A histidine set between a leucine and a proline is the most distinctive residue of this site, on a blue (type 1) copper domain protein from Conexibacter. The binder is a nanobody, numbered sequentially along its chain rather than by an antibody scheme. All structures and binding outcomes here are computed, not measured.

Target: MRRRVTCLALLSTGAAALLPAVTGAAGSSGSPAAHAAATRTVVLRDIAFNPSRVTIHRGDRVTWQWRDGRTRHNVTSRSFRSASTRSSGSYSVTFGRPGTFAYHCTLHPGMTGSVVVRR

Starting nanobody: DVQLQASGGGSVQAGGSLRLSCVASQNMYLFTILGWYRQVPGSQRERVALIHRGRMRYAGSVEGRFTISRDNAKNSIYLQMNNLKPEDSAVYYCRATYKRMYWGQGTQVTVSS

Computed backbone of the complex, before any changes:
Amino acid sequence: MRRRVTCLALLSTGAAALLPAVTGAAGSSGSPAAHAAATRTVVLRDIAFNPSRVTIHRGDRVTWQWRDGRTRHNVTSRSFRSASTRSSGSYSVTFGRPGTFAYHCTLHPGMTGSVVVRR
Amino acid sequence: DVQLQASGGGSVQAGGSLRLSCVASQNMYLFTILGWYRQVPGSQRERVALIHRGRMRYAGSVEGRFTISRDNAKNSIYLQMNNLKPEDSAVYYCRATYKRMYWGQGTQVTVSS
């Protein structure tokens, strides 16, 4: 049966730096000791951020997904890099510092959210 | 500072009708977004109907059966629910948005087969 998933070499001695780990999408970042950052999703739908408040740990990522048809939205913040106005696609930010990071859509009064980053 | 009071829930047999009401403590004309949402235990709260700039959006499962409306003079929004089905059973929440998003307390709708 198809047992192997990767083109790993079999040599036993000191091959750590020789073989890339078979993990994630980009590059060979497969260090077994690394704690993978978690990703939380916020969906833009019904002229709202869903959920409007997300709690993460430092190092985690938040991904915003536009799912409100042709209605345009942005993710505007004074505390992290804003996403420009669009009606489709996604946008991600990795949060490195604890705190509460507010944001809103400038097109729709009351369309607000926050990211709470814990240690 | 905005209070939303929802009412009109109850029990009804399949095929029946109910009208939900939601009264705002502020001038309803100020709100740019009005809606009704529903939630069953264990699921996310989901949009049933929404008004934005005079345009309505409905969940596909309720289109043709439910009608959202507003009455600015009474500071109210309504959800007329016709031809109710058991899968329409949920807690229903009204939404109004102006500078902030406000939610009413839920009103239970139970449809028996």

That histidine is target H108, in the loop from L107 to M111. The site also includes target D46, I47, A48, D68 and T71. Every change is made to the nanobody, and each variant is built on and compared with the current lead, initially the starting design.

Is the R57G variant likely to gain or lose affinity?

Prediction: It is likely to lose a great deal. R57, in CDR2, forms a salt bridge with target D68 and a hydrogen bond to target T71. Glycine can supply neither, and no reliable bound pose emerges.

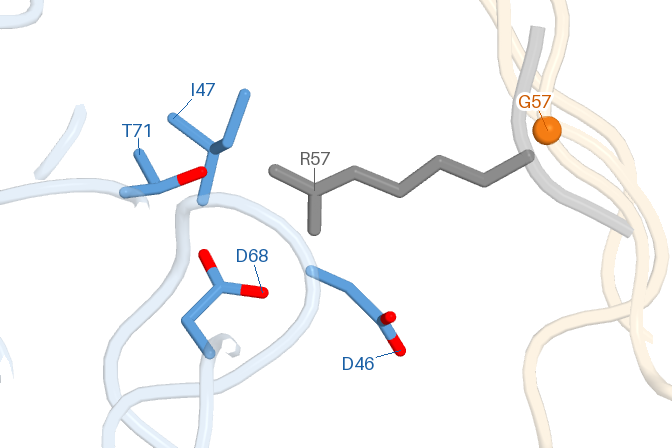
R57G with target D46, I47, D68 and T71; close-ups show the old side chain in gray, the new in orange and target residues in blue. In every panel, a dashed line is a polar contact in that particular model; the text follows the consensus of the predictions, so the two can differ.

If the binder carried T32E+I33L+L50G, would binding get stronger?

Prediction: No, it would weaken sharply. In CDR1, T32 grazes target P109 and I33 rests on target I47, while L50 in CDR2 lies against target D46. The variant cannot be placed with confidence. Lost packing or the added negative charge could be responsible, but the changes cannot be separated.

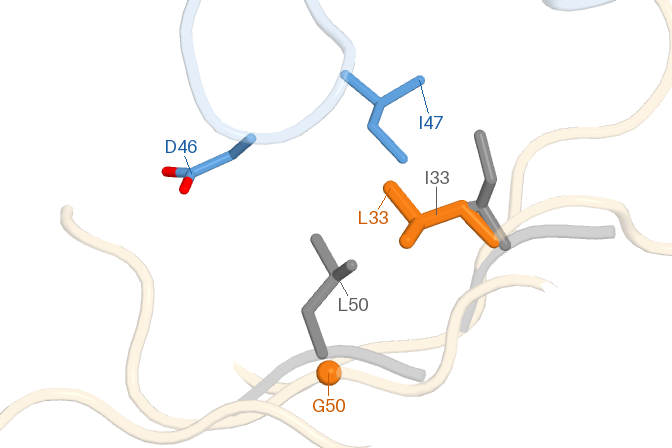
I33L and L50G with target D46 and I47.

Does K99W improve binding, or is it a liability?

Prediction: It improves binding. Lysine and tryptophan at this CDR3 position both only brush target G110, so the contacts do not explain the gain. The variant becomes the current lead.

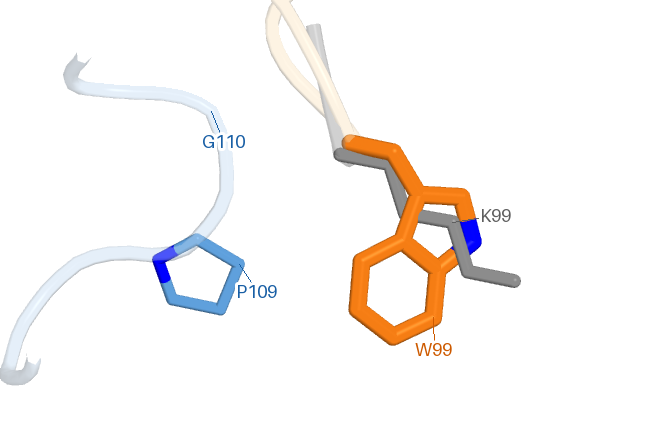
K99W with target P109 and G110.

Would T97N+Y98L+W99K raise or lower affinity?

Prediction: Probably neither. In CDR3, position 97 trades packing on target G110 for a hydrogen bond to the backbone of target P109. L98 keeps the tyrosine's backbone hydrogen bond with G110, and K99 skims target G110 and T112. Giving up the tryptophan may cancel a benefit elsewhere. The lead stays as it is.

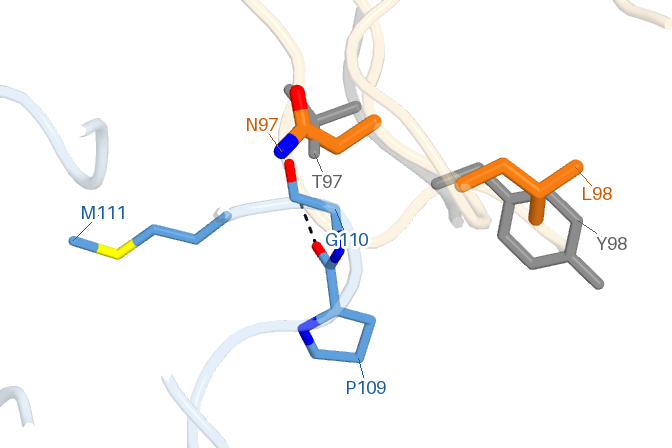
T97N and Y98L with target P109, G110 and M111.

With T97N alone, would the binder hold the target more tightly?

Prediction: Yes, it would. Asparagine still packs against target G110 and adds a hydrogen bond to its backbone. Glycine leaves the main chain accessible, which plausibly suits an amide side chain. T97N joins K99W in the lead.

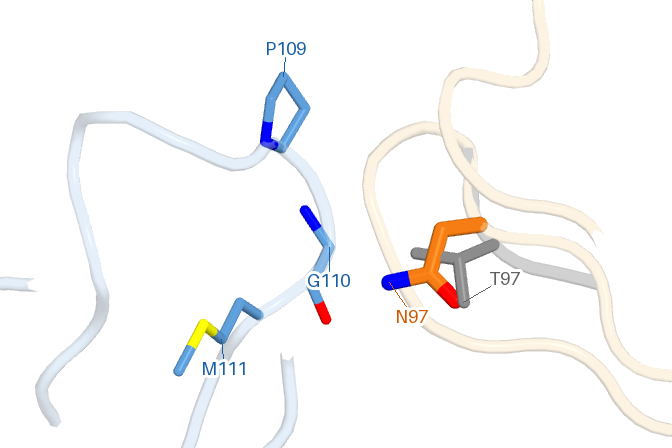
T97N with target P109, G110 and M111.

Does L50A+R57V+R95S help binding or hinder it?

Prediction: It hinders binding severely, leaving no dependable pose. In the current lead, L50 packs against target D46, and R57 pairs with target D46 and D68 while also contacting I47 and T71. R95, in CDR3, hydrogen-bonds to the backbone of D46 and I47. The shorter replacements probably dismantle this network, though their individual costs are unknown.

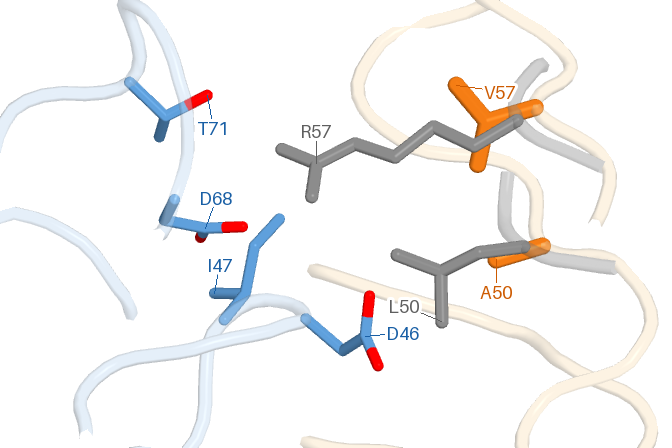
R57V and L50A with target D46, I47, D68 and T71.

Is affinity likely to rise or fall with R57L?

Prediction: It is likely to fall steeply, and no convincing complex forms. Leucine offers bulk but cannot pair with target D46 and D68 or hydrogen-bond to T71. Since glycine also fails here, the arginine's charged tip is probably what matters.

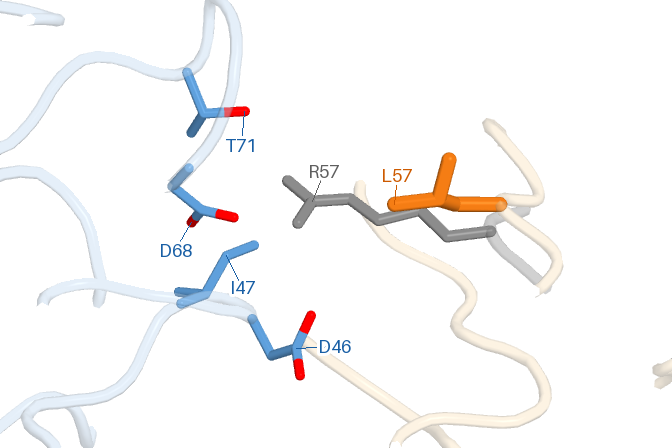
R57L with target D46, I47, D68 and T71.

If the binder carried I33V+M56L+Y98L, would binding strengthen?

Prediction: Yes, it would strengthen. V33 packs on target I47 as isoleucine did, position 56 in CDR2 makes no lasting contact either way, and L98 retains the backbone bond with target G110. N97 actually loses its hydrogen bond to G110, so the contacts offer no clear reason for the gain. All three changes enter the lead.

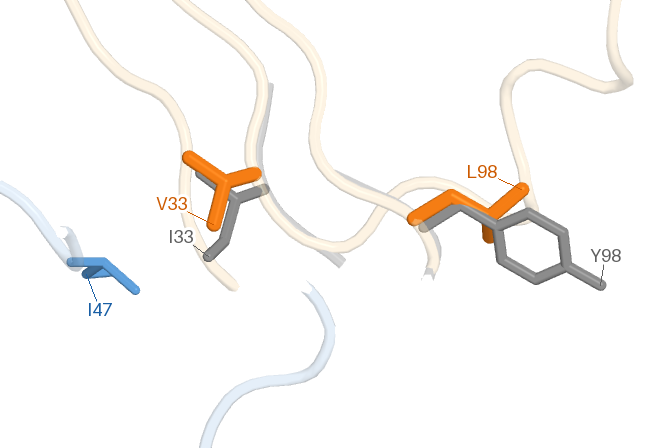
Y98L and I33V with target I47.

Is R55E an asset or a liability for binding?

Prediction: Neither; it is about neutral. Neither residue at this CDR2 position contacts the target consistently, which probably explains why a charge reversal is tolerated. The lead keeps R55.

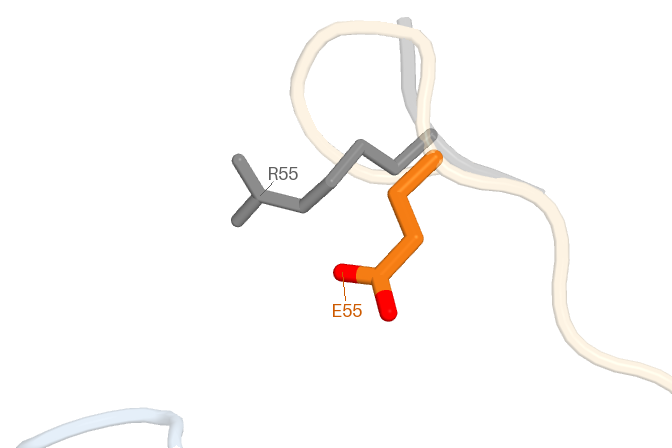
R55E, with no target residue near enough to draw.

Is the R53E variant likely to gain or lose affinity?

Prediction: Likely neither; affinity probably holds. R53, in CDR2, just reaches target L107 and H108, and glutamate lets that contact go. The touch apparently contributes little, and the change is not adopted.

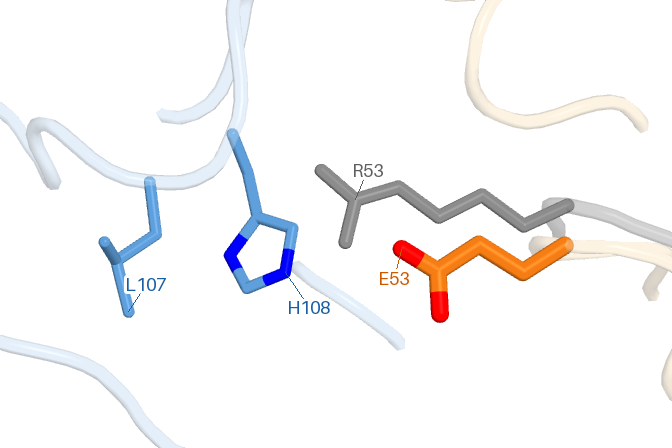
R53E with target L107 and H108.

Would L98Y make binding stronger?

Prediction: No, binding would stay about the same. Both residues make the same main-chain hydrogen bond with target G110, which needs no particular side-chain group. This reversal suggests that the earlier three-change gain owes more to I33V, M56L or both. The lead keeps L98.

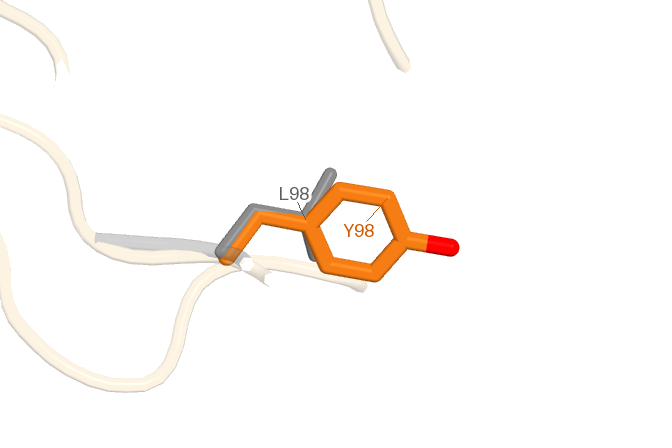
L98Y, with no target residue near enough to draw.

Does M101V improve binding, or is it a liability?

Prediction: It is a major liability. M101, in CDR3, packs against target A48, whereas valine merely grazes target G110. The shorter, branched side chain apparently cannot reach the alanine. A new hydrogen bond from binder T32 to the backbone of target P109 does not compensate.

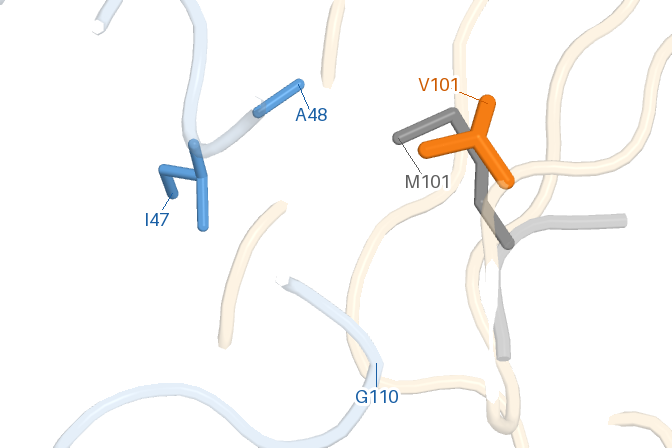
M101V with target I47, A48 and G110.

Would V33F+L50F+R57L raise or lower affinity?

Prediction: It would lower affinity greatly, with no trustworthy pose. V33 sits on target I47, and L50 now only brushes target D46 and I47. Aromatic rings might crowd this spot, but R57L, which removes the salt bridges, is damaging enough alone, so the phenylalanines cannot be judged.

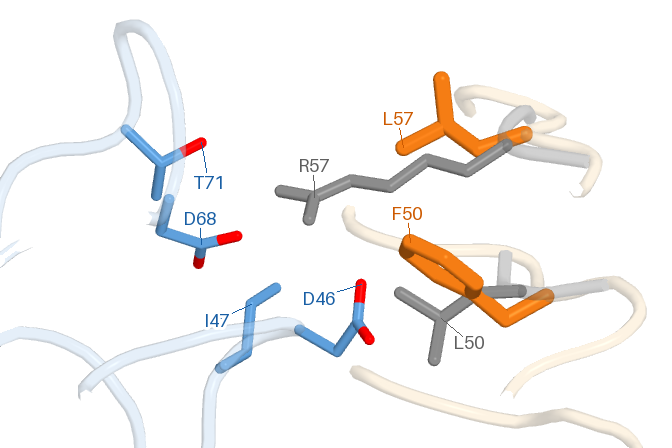
R57L and L50F with target D46, I47, D68 and T71.

If the binder carried L50Y+R53N+R57G, would it bind more tightly?

Prediction: No, it would bind far more weakly, and its placement is uncertain. L50 and R53 make only marginal contacts in the lead. Losing the bonds from R57 to target D46, D68 and T71 is the likeliest cause, given the earlier result for R57G alone.

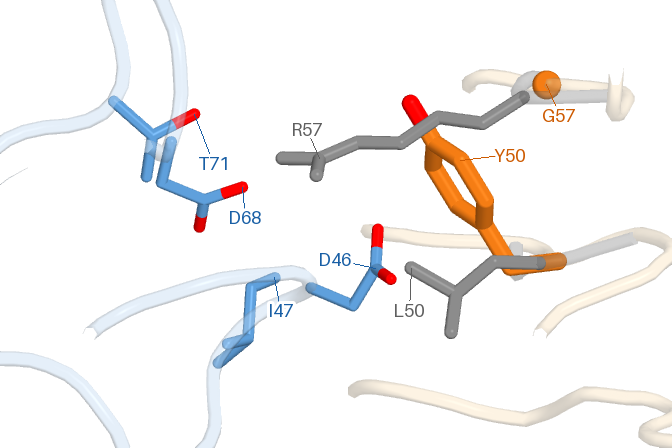
R57G and L50Y with target D46, I47, D68 and T71.

Does T32R+R95T+R100D help binding or hinder it?

Prediction: It hinders binding badly, and no reliable complex results. In the lead, T32 packs on target P109, R95 bonds to the backbone of target D46 and I47, and R100 in CDR3 skims target G110. Threonine is probably too short to replace R95, but crowding at 32 or the charge reversal at 100 could also contribute.

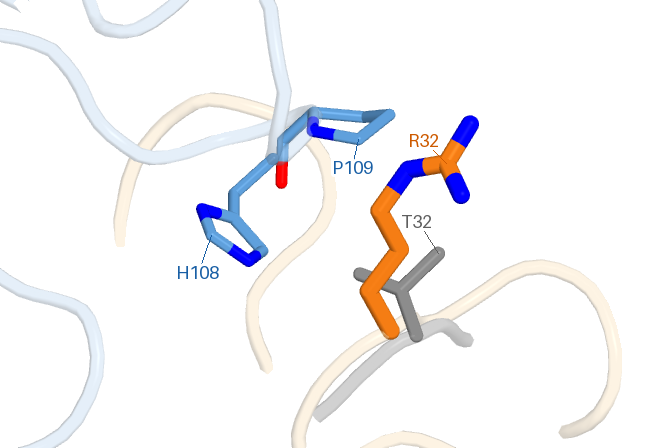
T32R with target H108 and P109.

Is affinity likely to rise or fall with L98P?

Prediction: It is likely to fall sharply, with no credible pose. Leucine and tyrosine both support the backbone bond with target G110. Proline lacks an amide hydrogen and restricts the chain's shape, and either feature could break that pairing.

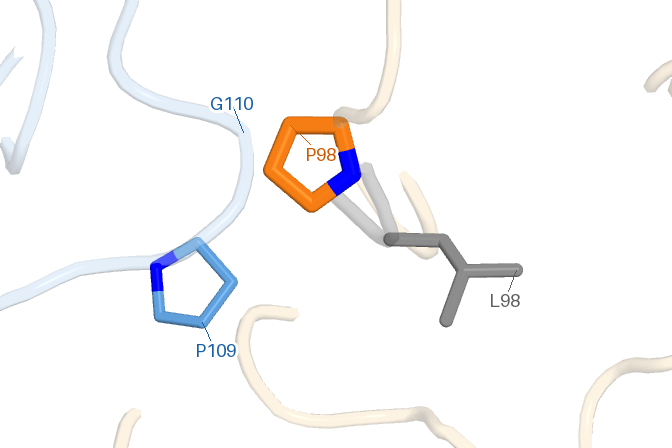
L98P with target P109 and G110.

Would V33L strengthen binding?

Prediction: No, it would weaken instead. Leucine still packs on target I47, so the contacts alone do not explain the loss. Valine and isoleucine both branch at the beta carbon, a shape that may fit better here. The lead keeps V33.

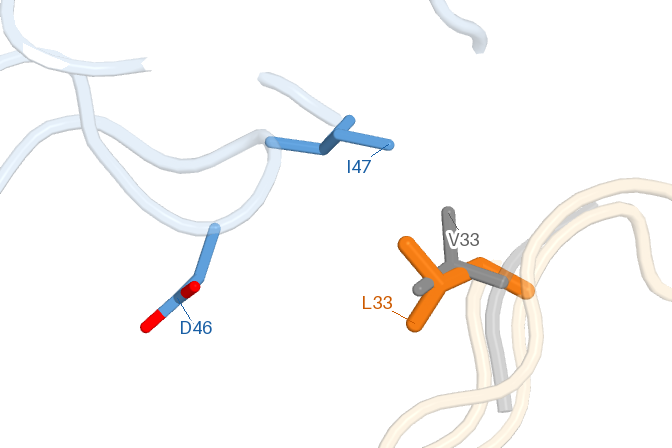
V33L with target D46 and I47.

The best design overall carries I33V+M56L+T97N+Y98L+K99W. It is predicted to bind far better than the starting nanobody, with moderate confidence in the modelled interface.

Final nanobody: DVQLQASGGGSVQAGGSLRLSCVASQNMYLFTVLGWYRQVPGSQRERVALIHRGRLRYAGSVEGRFTISRDNAKNSIYLQMNNLKPEDSAVYYCRANLWRMYWGQGTQVTVSS

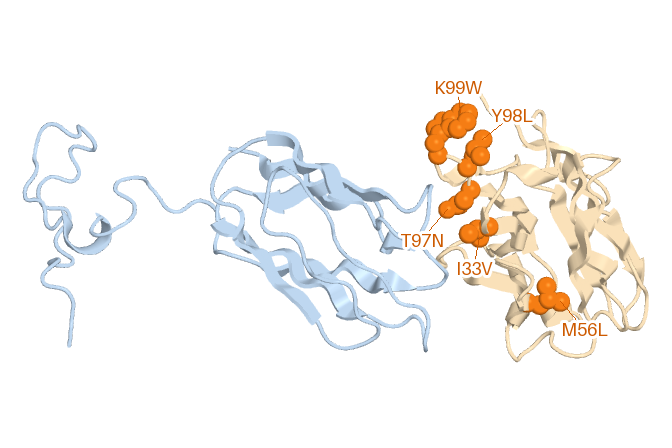
The final complex, with the target in pale blue, the binder in pale orange and side chains that differ from the start as orange spheres.

Against this target, the predictions favor arginines facing the acidic part of the site. Binder R57 has the clearest support, pairing with target D46 and D68 and hydrogen-bonding to T71. Framework R47 also pairs with D46, and R95 holds the backbone of D46 and I47, though R47 is never varied and R95 never alone.

The nonpolar contacts appear to depend on shape and reach: a compact, beta-branched residue at binder 33 beside H52 on target I47, a long methionine at 101 on target A48, and T32 against target P109. Binder 98 needs a backbone able to pair with target G110, which leucine and tyrosine both provide. N97 and W99 are also favored, although the hydrogen bond from N97 does not persist and the benefit of W99 is unexplained. Positions 53 and 55 each tolerate a charge reversal. The predictions argue against removing the arginine at 57, shortening 101 to valine, and placing proline at 98 or leucine at 33.